# Substitutions in a nanobody against a Xanthomonadaceae DUF4224 domain-containing protein

Target sequence: MSTFTLTQTEVEELTGTPRAKLQLAWMVQYGIPAVMGRDGKVKVLRAAVEAKMMPGKGRVASGKTGPDLSQLKKAS

Starting nanobody (VHH): EVQLVESGGGLVQPGRSLTLSCAASGFTSSTIIMGWYRQAPGKQRELVAAIMSKVSYYADSVKGRFTISRDNAKNSIYLQMNSLRPEDTALYYCAARSLGSDKMYWGQGTQVTVSS

Co-folded model of the target and the binder:
């Protein structure tokens, strides 16, 4: 069962560090709303992380334009 | 250069299962979101499932039936599709994006057809 906030294991794996200040900085770097709880642990809504996953469902502001498929062509 | 190669599509009867695979290469970023979109004829491409680290997302229409997974050693993701329905018929695309970028990379697609 998924939780409203990410588990501490999920936060650690996502950010690559067990250190809470660095975890929070990582979230800020990628525009993911997060706070430091009174227990010294980073709190982030699962929905906030999901919003960063793929432009079509995550409420990404990239708009209606999909990726340009021509970027798959090799440059010589 | 980034390449995504899908496989595993086919024709199956309703209620059966199918597993799609996507092998990725050419990424240099440390944080990659990967997932599956699908597009039926005459319809818009829609997100089916995505995975970033251990966080997974599923469209409501497939929750409980489809499972996305990642094998980091093979740099691959999989979509296990159970209890398939005719409305799951579509061209399925593997997609990938680095977390800090809006650039989406797409595979060529693999056809899934669910019919009696």
């Amino acid at each position: 069962m998924s939780t409203f906030t990410l588990t501490q294991t999920e936060v650690e794996e996502l950010t690559g560090t067990p250190r809470a200040k660095l975890q929070l900085a990582w979230m800020v770097q990628y525009g993911i709303p997060a706070v430091m709880g009174r227990d010294g642990k980073v709190k982030v809504l699962r929905a906030a992380v999901e919003a960063k996953m793929m432009p079509g469902k995550g409420r990404v502001a990239s708009g209606k334009t999909g990726p340009d498929l021509s970027q798959l062509k090799k440059a010589s | 250069e980034v390449q995504l190669v899908e496989s595993g599509g086919g024709l199956v009867q309703p209620g059966r299962s199918l597993t799609l695979s996507c092998a990725a290469s050419g990424f240099t970023s440390s944080t990659i979101i990967m997932g599956w979109y699908r597009q039926a004829p005459g319809k818009q491409r829609e997100l089916v499932a995505a995975i970033m680290s251990k966080v997974s997302y599923y469209a409501d229409s497939v929750k409980g039936r489809f499972t996305i997974s990642r094998d980091n050693a093979k740099n691959s993701i999989y979509l296990q599709m159970n209890s398939l329905r005719p409305e799951d018929t579509a061209l399925y695309y593997c997609a990938a994006r680095s977390l800090g970028s809006d650039k989406m990379y797409w595979g060529q697609g693999t056809q899934v057809t669910v019919s009696s």

The site on the target combines hydrophobic residues (L6, L14, W26, Y30, V49, M53 and M54) with charged ones such as E13, E50 and K52. The starting nanobody meets it with all three CDR loops and part of its framework. Numbering is sequential along each chain and follows no antibody scheme.

All structures and outcomes here are computed predictions of the interface, not measurements. Each variant is compared with the parent, meaning the best design so far, and substitutions are carried forward only where stated.

## G35L/V55P/S56K

Q: Binder V55 in CDR2 rests against target L6, V49 and M53. Its neighbour S56 grazes target E50 and M53, while G35 in CDR1 grazes target M54. Is G35L/V55P/S56K predicted to be the better binder?

A: No, it is predicted worse, and no reliable pose emerges. Proline may distort CDR2 at a hydrophobic contact, but the three effects cannot be separated.

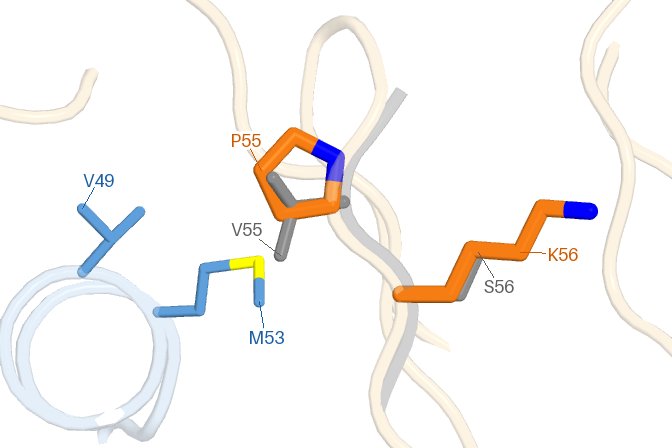
V55P and S56K near target V49 and M53, with the old binder overlaid on the new pose, old side chains gray, new ones orange and target residues blue. These views use one predicted model apiece and draw its polar contacts as dashes; the text follows the consensus of the predictions, so the two can differ.

## I33L

Q: Binder I33 in CDR1 lies against target M53 and M54. Is it correct to say that I33L outperforms the parent?

A: No, it is predicted to underperform, and its placement on the target is uncertain. Leucine is as large and about as hydrophobic as isoleucine, so shape probably matters here.

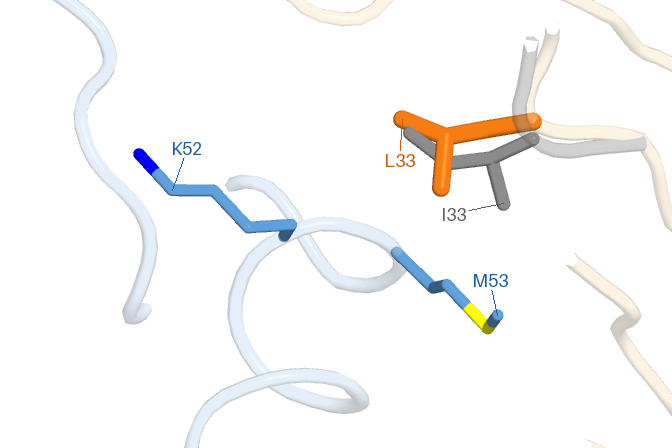
I33L near target K52 and M53, with the old binder overlaid on the new pose.

## K54S

Q: Binder K54 in CDR2 leans on target E13 and forms a salt bridge with it. Does K54S cost anything in binding?

A: No, it gains predicted binding and becomes the parent. The pose shifts, and serine hydrogen-bonds to target E13. A short polar side chain may let the loop settle better than a long, flexible lysine does.

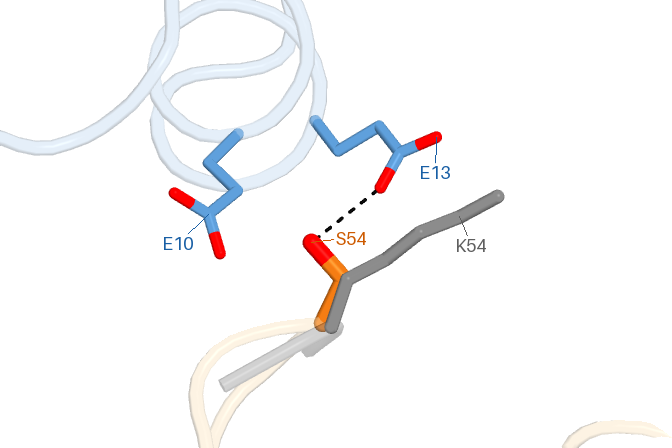
K54S with target E10 and E13.

## T31N

Q: Binder T31 in CDR1 only brushes target W26. Would T31N lose grip on the target?

A: No, its predicted grip stays about the same, so the parent stands. Asparagine contacts target W26 and Y30 and hydrogen-bonds to the latter, while binder L99 reaches target K52. The cost of stripping water from the amide may offset these additions.

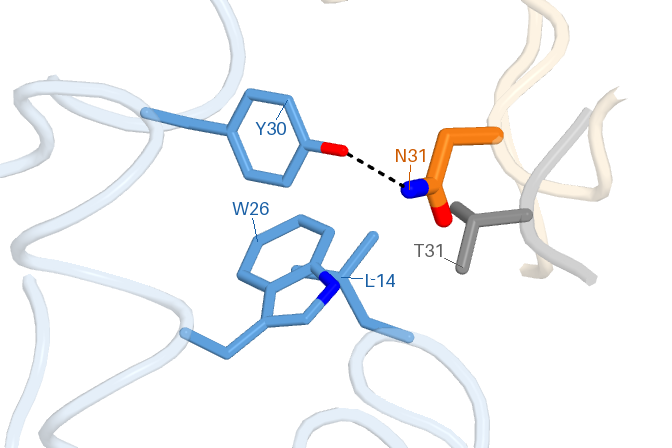
T31N with target L14, W26 and Y30.

## M52Q

Q: Binder M52 in CDR2 nestles against target L14 and M53. What does M52Q do to binding?

A: It greatly weakens predicted binding, leaving no dependable pose. Glutamine is about as long as methionine, but its polar amide probably suits these hydrophobic neighbours poorly.

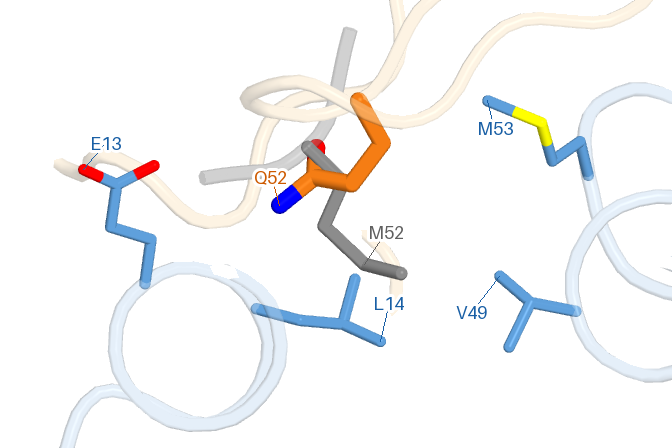
M52Q with target E13, L14, V49 and M53.

## S54Y

Q: Binder S54 hydrogen-bonds to target E13. Is S54Y predicted to be the better binder?

A: No, it is predicted worse. Tyrosine lies against target E13 without the hydrogen bond, the pose moves, and binder V55 loses contact with target M53. The ring may be too bulky for CDR2 to sit closely.

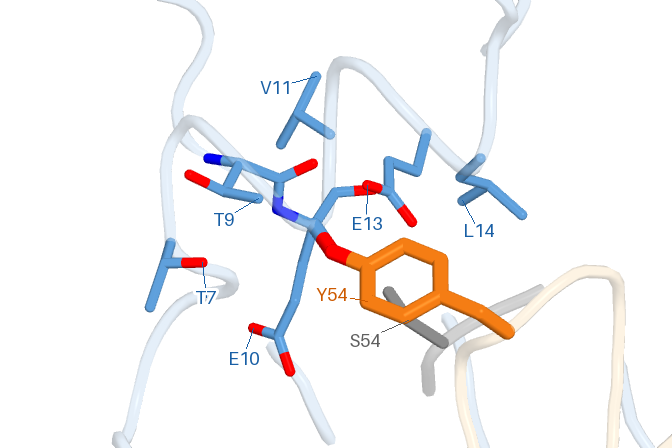
S54Y with target E10, E13, L14 and nearby residues.

## I51T/Y57F/D102S

Q: In the binder's CDR2, I51 skims target M53 and Y57 rests on target E50, while D102 in CDR3 has no steady partner. Does I51T/Y57F/D102S outperform the parent?

A: No, it is predicted to underperform by a wide margin. With three substitutions and no trustworthy pose, the contacts cannot identify the cause.

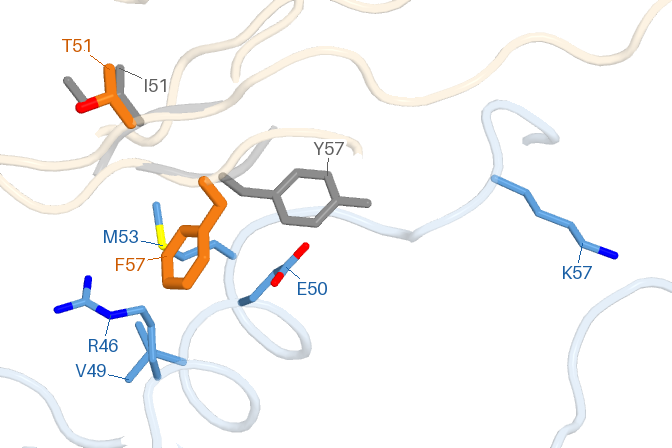
Y57F and I51T with target R46, V49, E50, M53 and K57.

## A50V

Q: Binder A50 in CDR2 touches target M53. Does A50V cost anything in binding?

A: No, predicted binding improves, and A50V is carried forward. Valine keeps that contact in a shifted pose, where binder T31 settles on target W26 and binder R97 gains a hydrogen bond to the backbone of target M54. The extra methyl groups probably fill spare room.

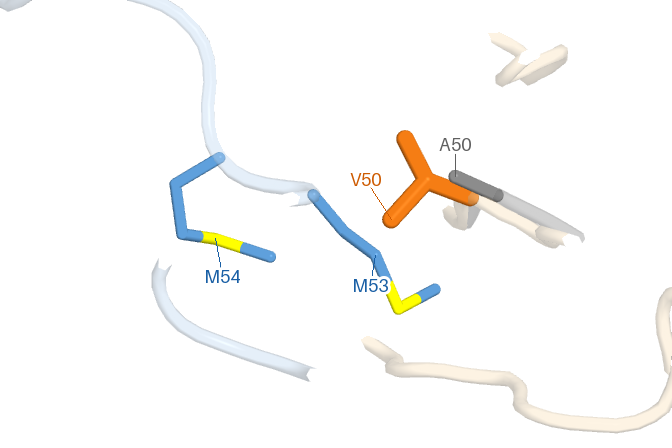
A50V with target M53 and M54.

## I51F

Q: Binder I51 makes only glancing contact with target M53. Would I51F lose grip on the target?

A: Yes, its grip is predicted to loosen. Phenylalanine engages target M53 no better. Binder S54 gains packing against target E13, but binder L47 leaves target M54 and binder S53 loses its hydrogen bond to the backbone of target L14. The ring may act indirectly, by displacing its neighbours.

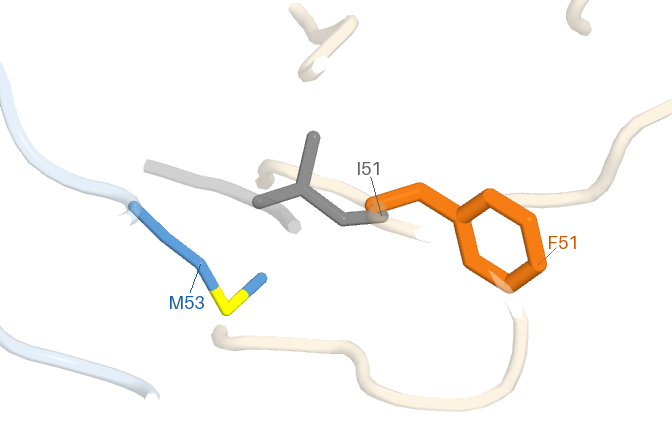
I51F with target M53.

## I33M

Q: In the current parent, binder I33 sits against target M53. What does I33M do to binding?

A: It sharply weakens predicted binding, and the nanobody cannot be placed with confidence. Since leucine also does worse, this position may need isoleucine's branch close to the backbone.

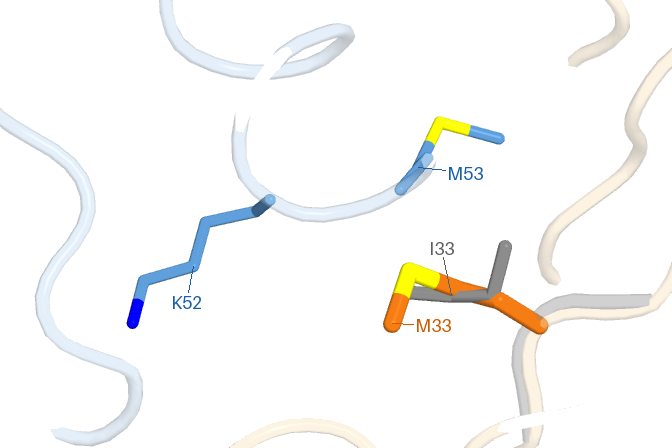
I33M near target K52 and M53, with the old binder overlaid on the new pose.

## M52L

Q: Binder M52 contacts target L14 and M53. Is M52L predicted to be the better binder?

A: Yes, it is predicted better and becomes the parent. Leucine keeps both partners as the pose adjusts. It is nonpolar, unlike glutamine, and less flexible than methionine, so it may fill the same space at a lower entropic cost.

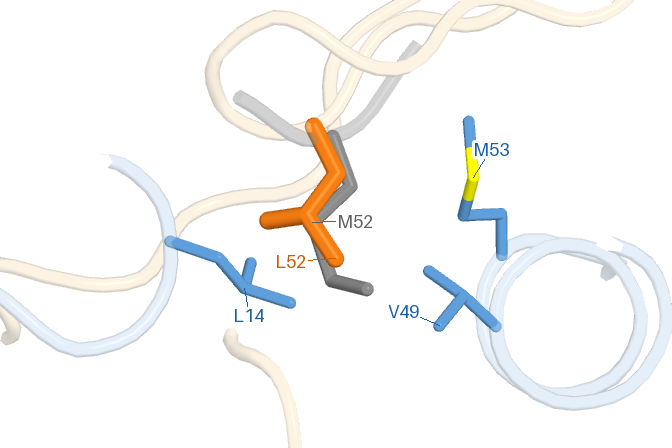
M52L with target L14, V49 and M53.

## S53P

Q: Binder S53 in CDR2 touches target L14 and hydrogen-bonds to the backbone of target E13 and L14. Is it correct to say that S53P outperforms the parent?

A: No, it is predicted to fall far short, with no well-defined pose. Proline lacks a backbone NH and restricts backbone angles, so it probably deforms this turn.

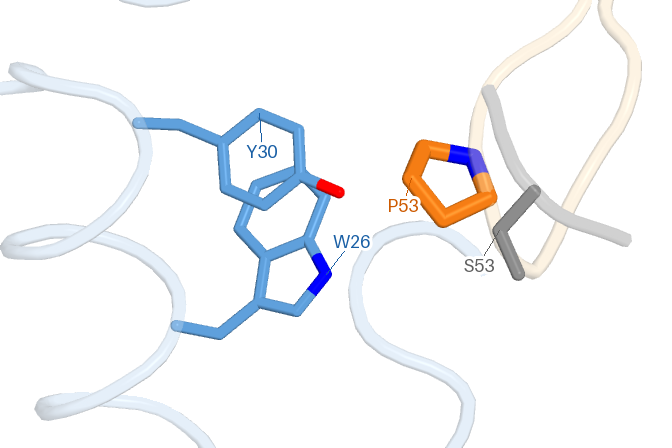
S53P near target W26 and Y30, with the old binder overlaid on the new pose.

## S53A/V55Y/D102S

Q: Binder S53 bonds to the target backbone at E13 and L14, binder V55 meets target L6, V49 and M53, and binder D102 has no lasting contact. Does S53A/V55Y/D102S cost anything in binding?

A: Yes, the predicted loss is large. Alanine still touches target L14 but makes neither hydrogen bond, and binder S102 remains unengaged. Tyrosine trades target V49 for R46 and E50, hydrogen-bonding to E50. The pose shifts, parting binder T31 from target W26 and binder W106 from target P67. This variant alone cannot apportion the loss.

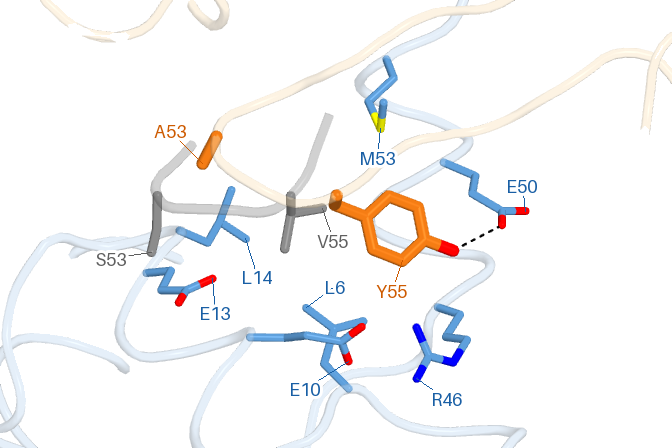
V55Y and S53A with target L6, E13, L14, R46, E50 and M53.

## V55Y

Q: Binder V55 occupies the patch formed by target L6, V49 and M53. Would V55Y on its own lose grip?

A: Yes, its predicted grip loosens greatly. Tyrosine hydrogen-bonds to target R46 and E50 but gives up V49. In the altered pose, binder S53 loses its bond to target L14, and binder W106 leaves target P67. The ring seems too large for the patch, and could by itself account for the preceding result.

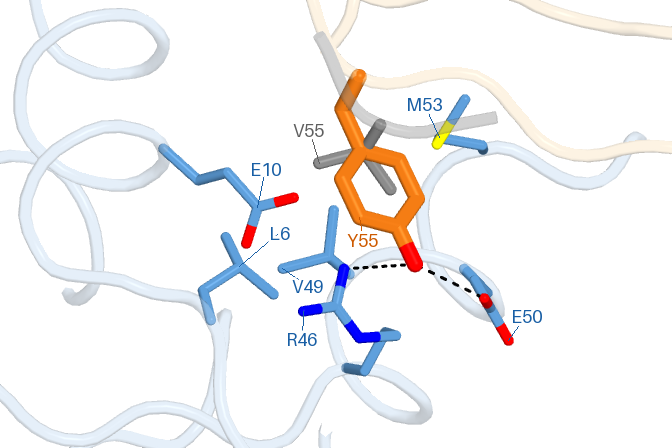
V55Y with target L6, R46, V49, E50 and M53.

## R97L

Q: Binder R97 in CDR3 hydrogen-bonds to the backbone of target K52, M53 and M54. What does R97L do to binding?

A: It weakens predicted binding severely, and no convincing pose remains. Arginine probably anchors the carbonyls exposed where a target helix ends, a role that leucine's side chain cannot fill.

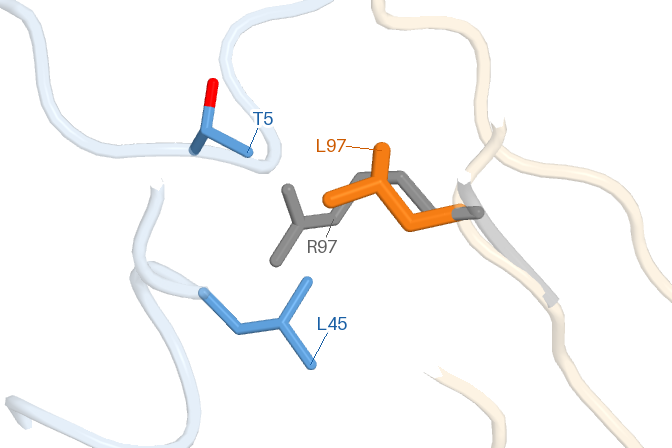
R97L near target T5 and L45, with the old binder overlaid on the new pose.

## S54H

Q: Binder S54 has target E13 as its hydrogen-bond partner. Is S54H predicted to be the better binder?

A: No, it is predicted far worse. Histidine touches and hydrogen-bonds to target E13, and the backbone of binder D102 gains a bond to target R59. However, the pose changes, binder S53 loses its bonds to the target backbone, and binder W106 leaves target P67. As with lysine and tyrosine, size is the likely problem.

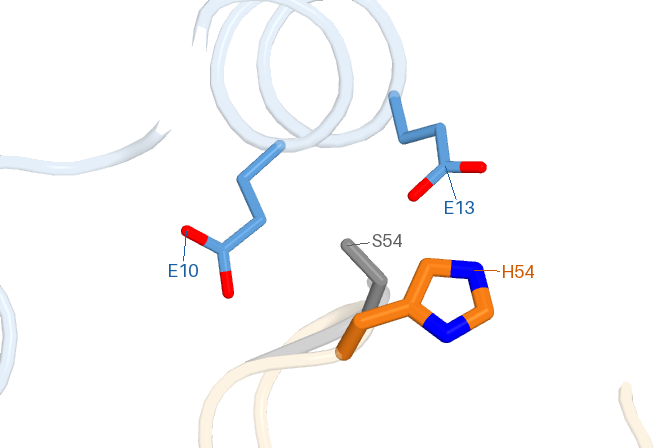
S54H with target E10 and E13.

## L99W

Q: Binder L99 in CDR3 lies against the rings of target W26 and Y30. Does L99W outperform the parent?

A: No, it is predicted to underperform badly, and its pose is unresolved. Although aromatic rings can stack, tryptophan probably overfills a space that accommodates leucine.

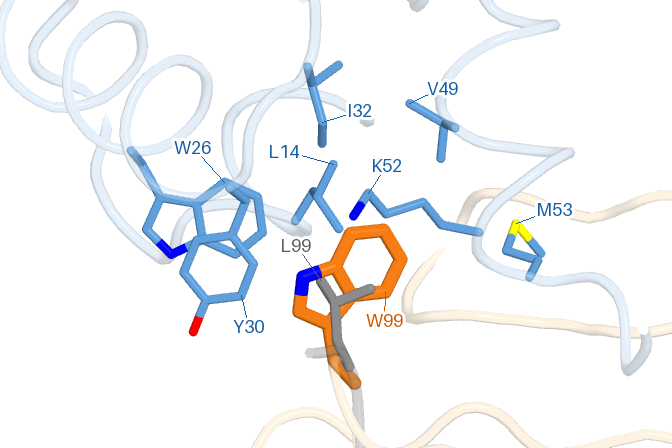
L99W with target L14, W26, Y30 and surrounding residues.

## S53A/S56T/K103L

Q: Binder S53 bonds to the target backbone at E13 and L14, binder S56 skims target E50 and M53, and K103 in CDR3 has no stable contact. Does S53A/S56T/K103L cost anything in binding?

A: No, it gains predicted binding, and all three substitutions enter the parent. Alanine keeps only the packing against target L14, and threonine remains peripheral. In a shifted pose, leucine lies along target R59, V60 and A61. Binder D102 now touches target G58 and forms a salt bridge and a backbone-to-backbone hydrogen bond with target R59, while binder R97 loses its bond to target M53. Engaging this target loop plausibly outweighs the lost bonds, though no variant isolates any one substitution.

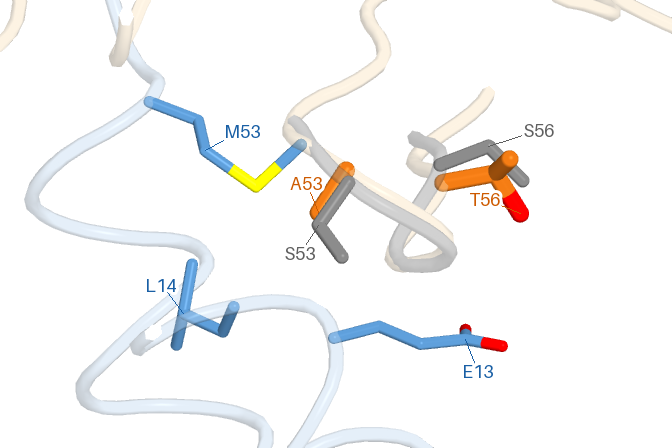
S53A and S56T with target E13, L14 and M53.

## T56I

Q: Binder T56 in CDR2 lightly touches target E50 and M53. Would T56I lose grip on the target?

A: No, its predicted grip is about the same, and the parent keeps threonine. Isoleucine makes equally faint contact, which suggests that neither side chain contributes much.

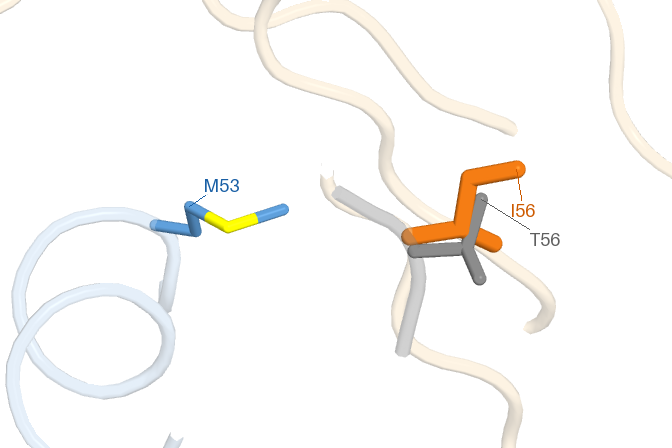
T56I with target M53.

## The final design

The best design overall carries A50V/M52L/S53A/K54S/S56T/K103L. It is predicted to bind far better than the start, and its interface is modelled with confidence.

Final sequence: EVQLVESGGGLVQPGRSLTLSCAASGFTSSTIIMGWYRQAPGKQRELVAVILASVTYYADSVKGRFTISRDNAKNSIYLQMNSLRPEDTALYYCAARSLGSDLMYWGQGTQVTVSS

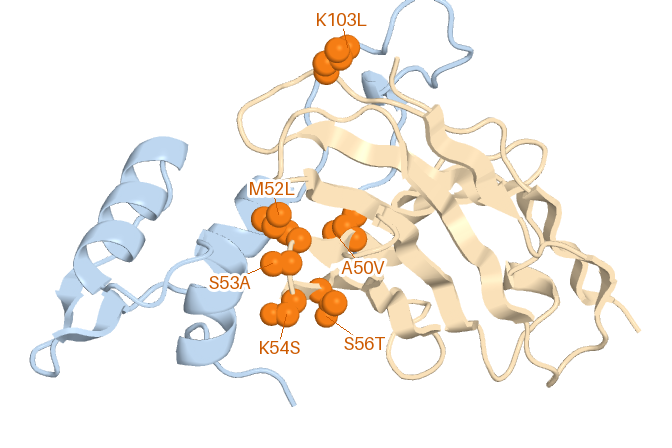
The whole final complex, with the target pale blue, the binder pale orange and side chains that differ from the start as orange spheres.

## What this target wants from a binder

The predictions favor closely fitted aliphatic side chains around target M53 and its neighbours L6, L14 and V49. Binder I33, V50, L52 and V55 supply them, while binder L99 covers target W26 and Y30.

Two polar contacts are also favored: a small hydrogen-bonding residue at binder position 54 facing target E13, and arginine at binder position 97 reaching the backbone of target K52 and M54. Binder position 53 accommodates serine or, in the final combination, alanine. Binder positions 31 and 56 appear more forgiving.

The favored design also lays binder residues 102 to 105 along the target loop from G58 to A61, combining backbone pairing, a salt bridge and nonpolar packing. The binder's framework residues Y37, R45, L47 and W106 extend the interface over target M54, P55, V60, P67 and L72.

In the binder, the predictions argue against rings at 51, 54, 55 and 99, a polar amide at 52, proline at 53, leucine at 97, and even leucine or methionine at 33. Extra hydrogen bonds do not ensure better predicted binding, especially when the side chain that makes them disturbs the fit elsewhere.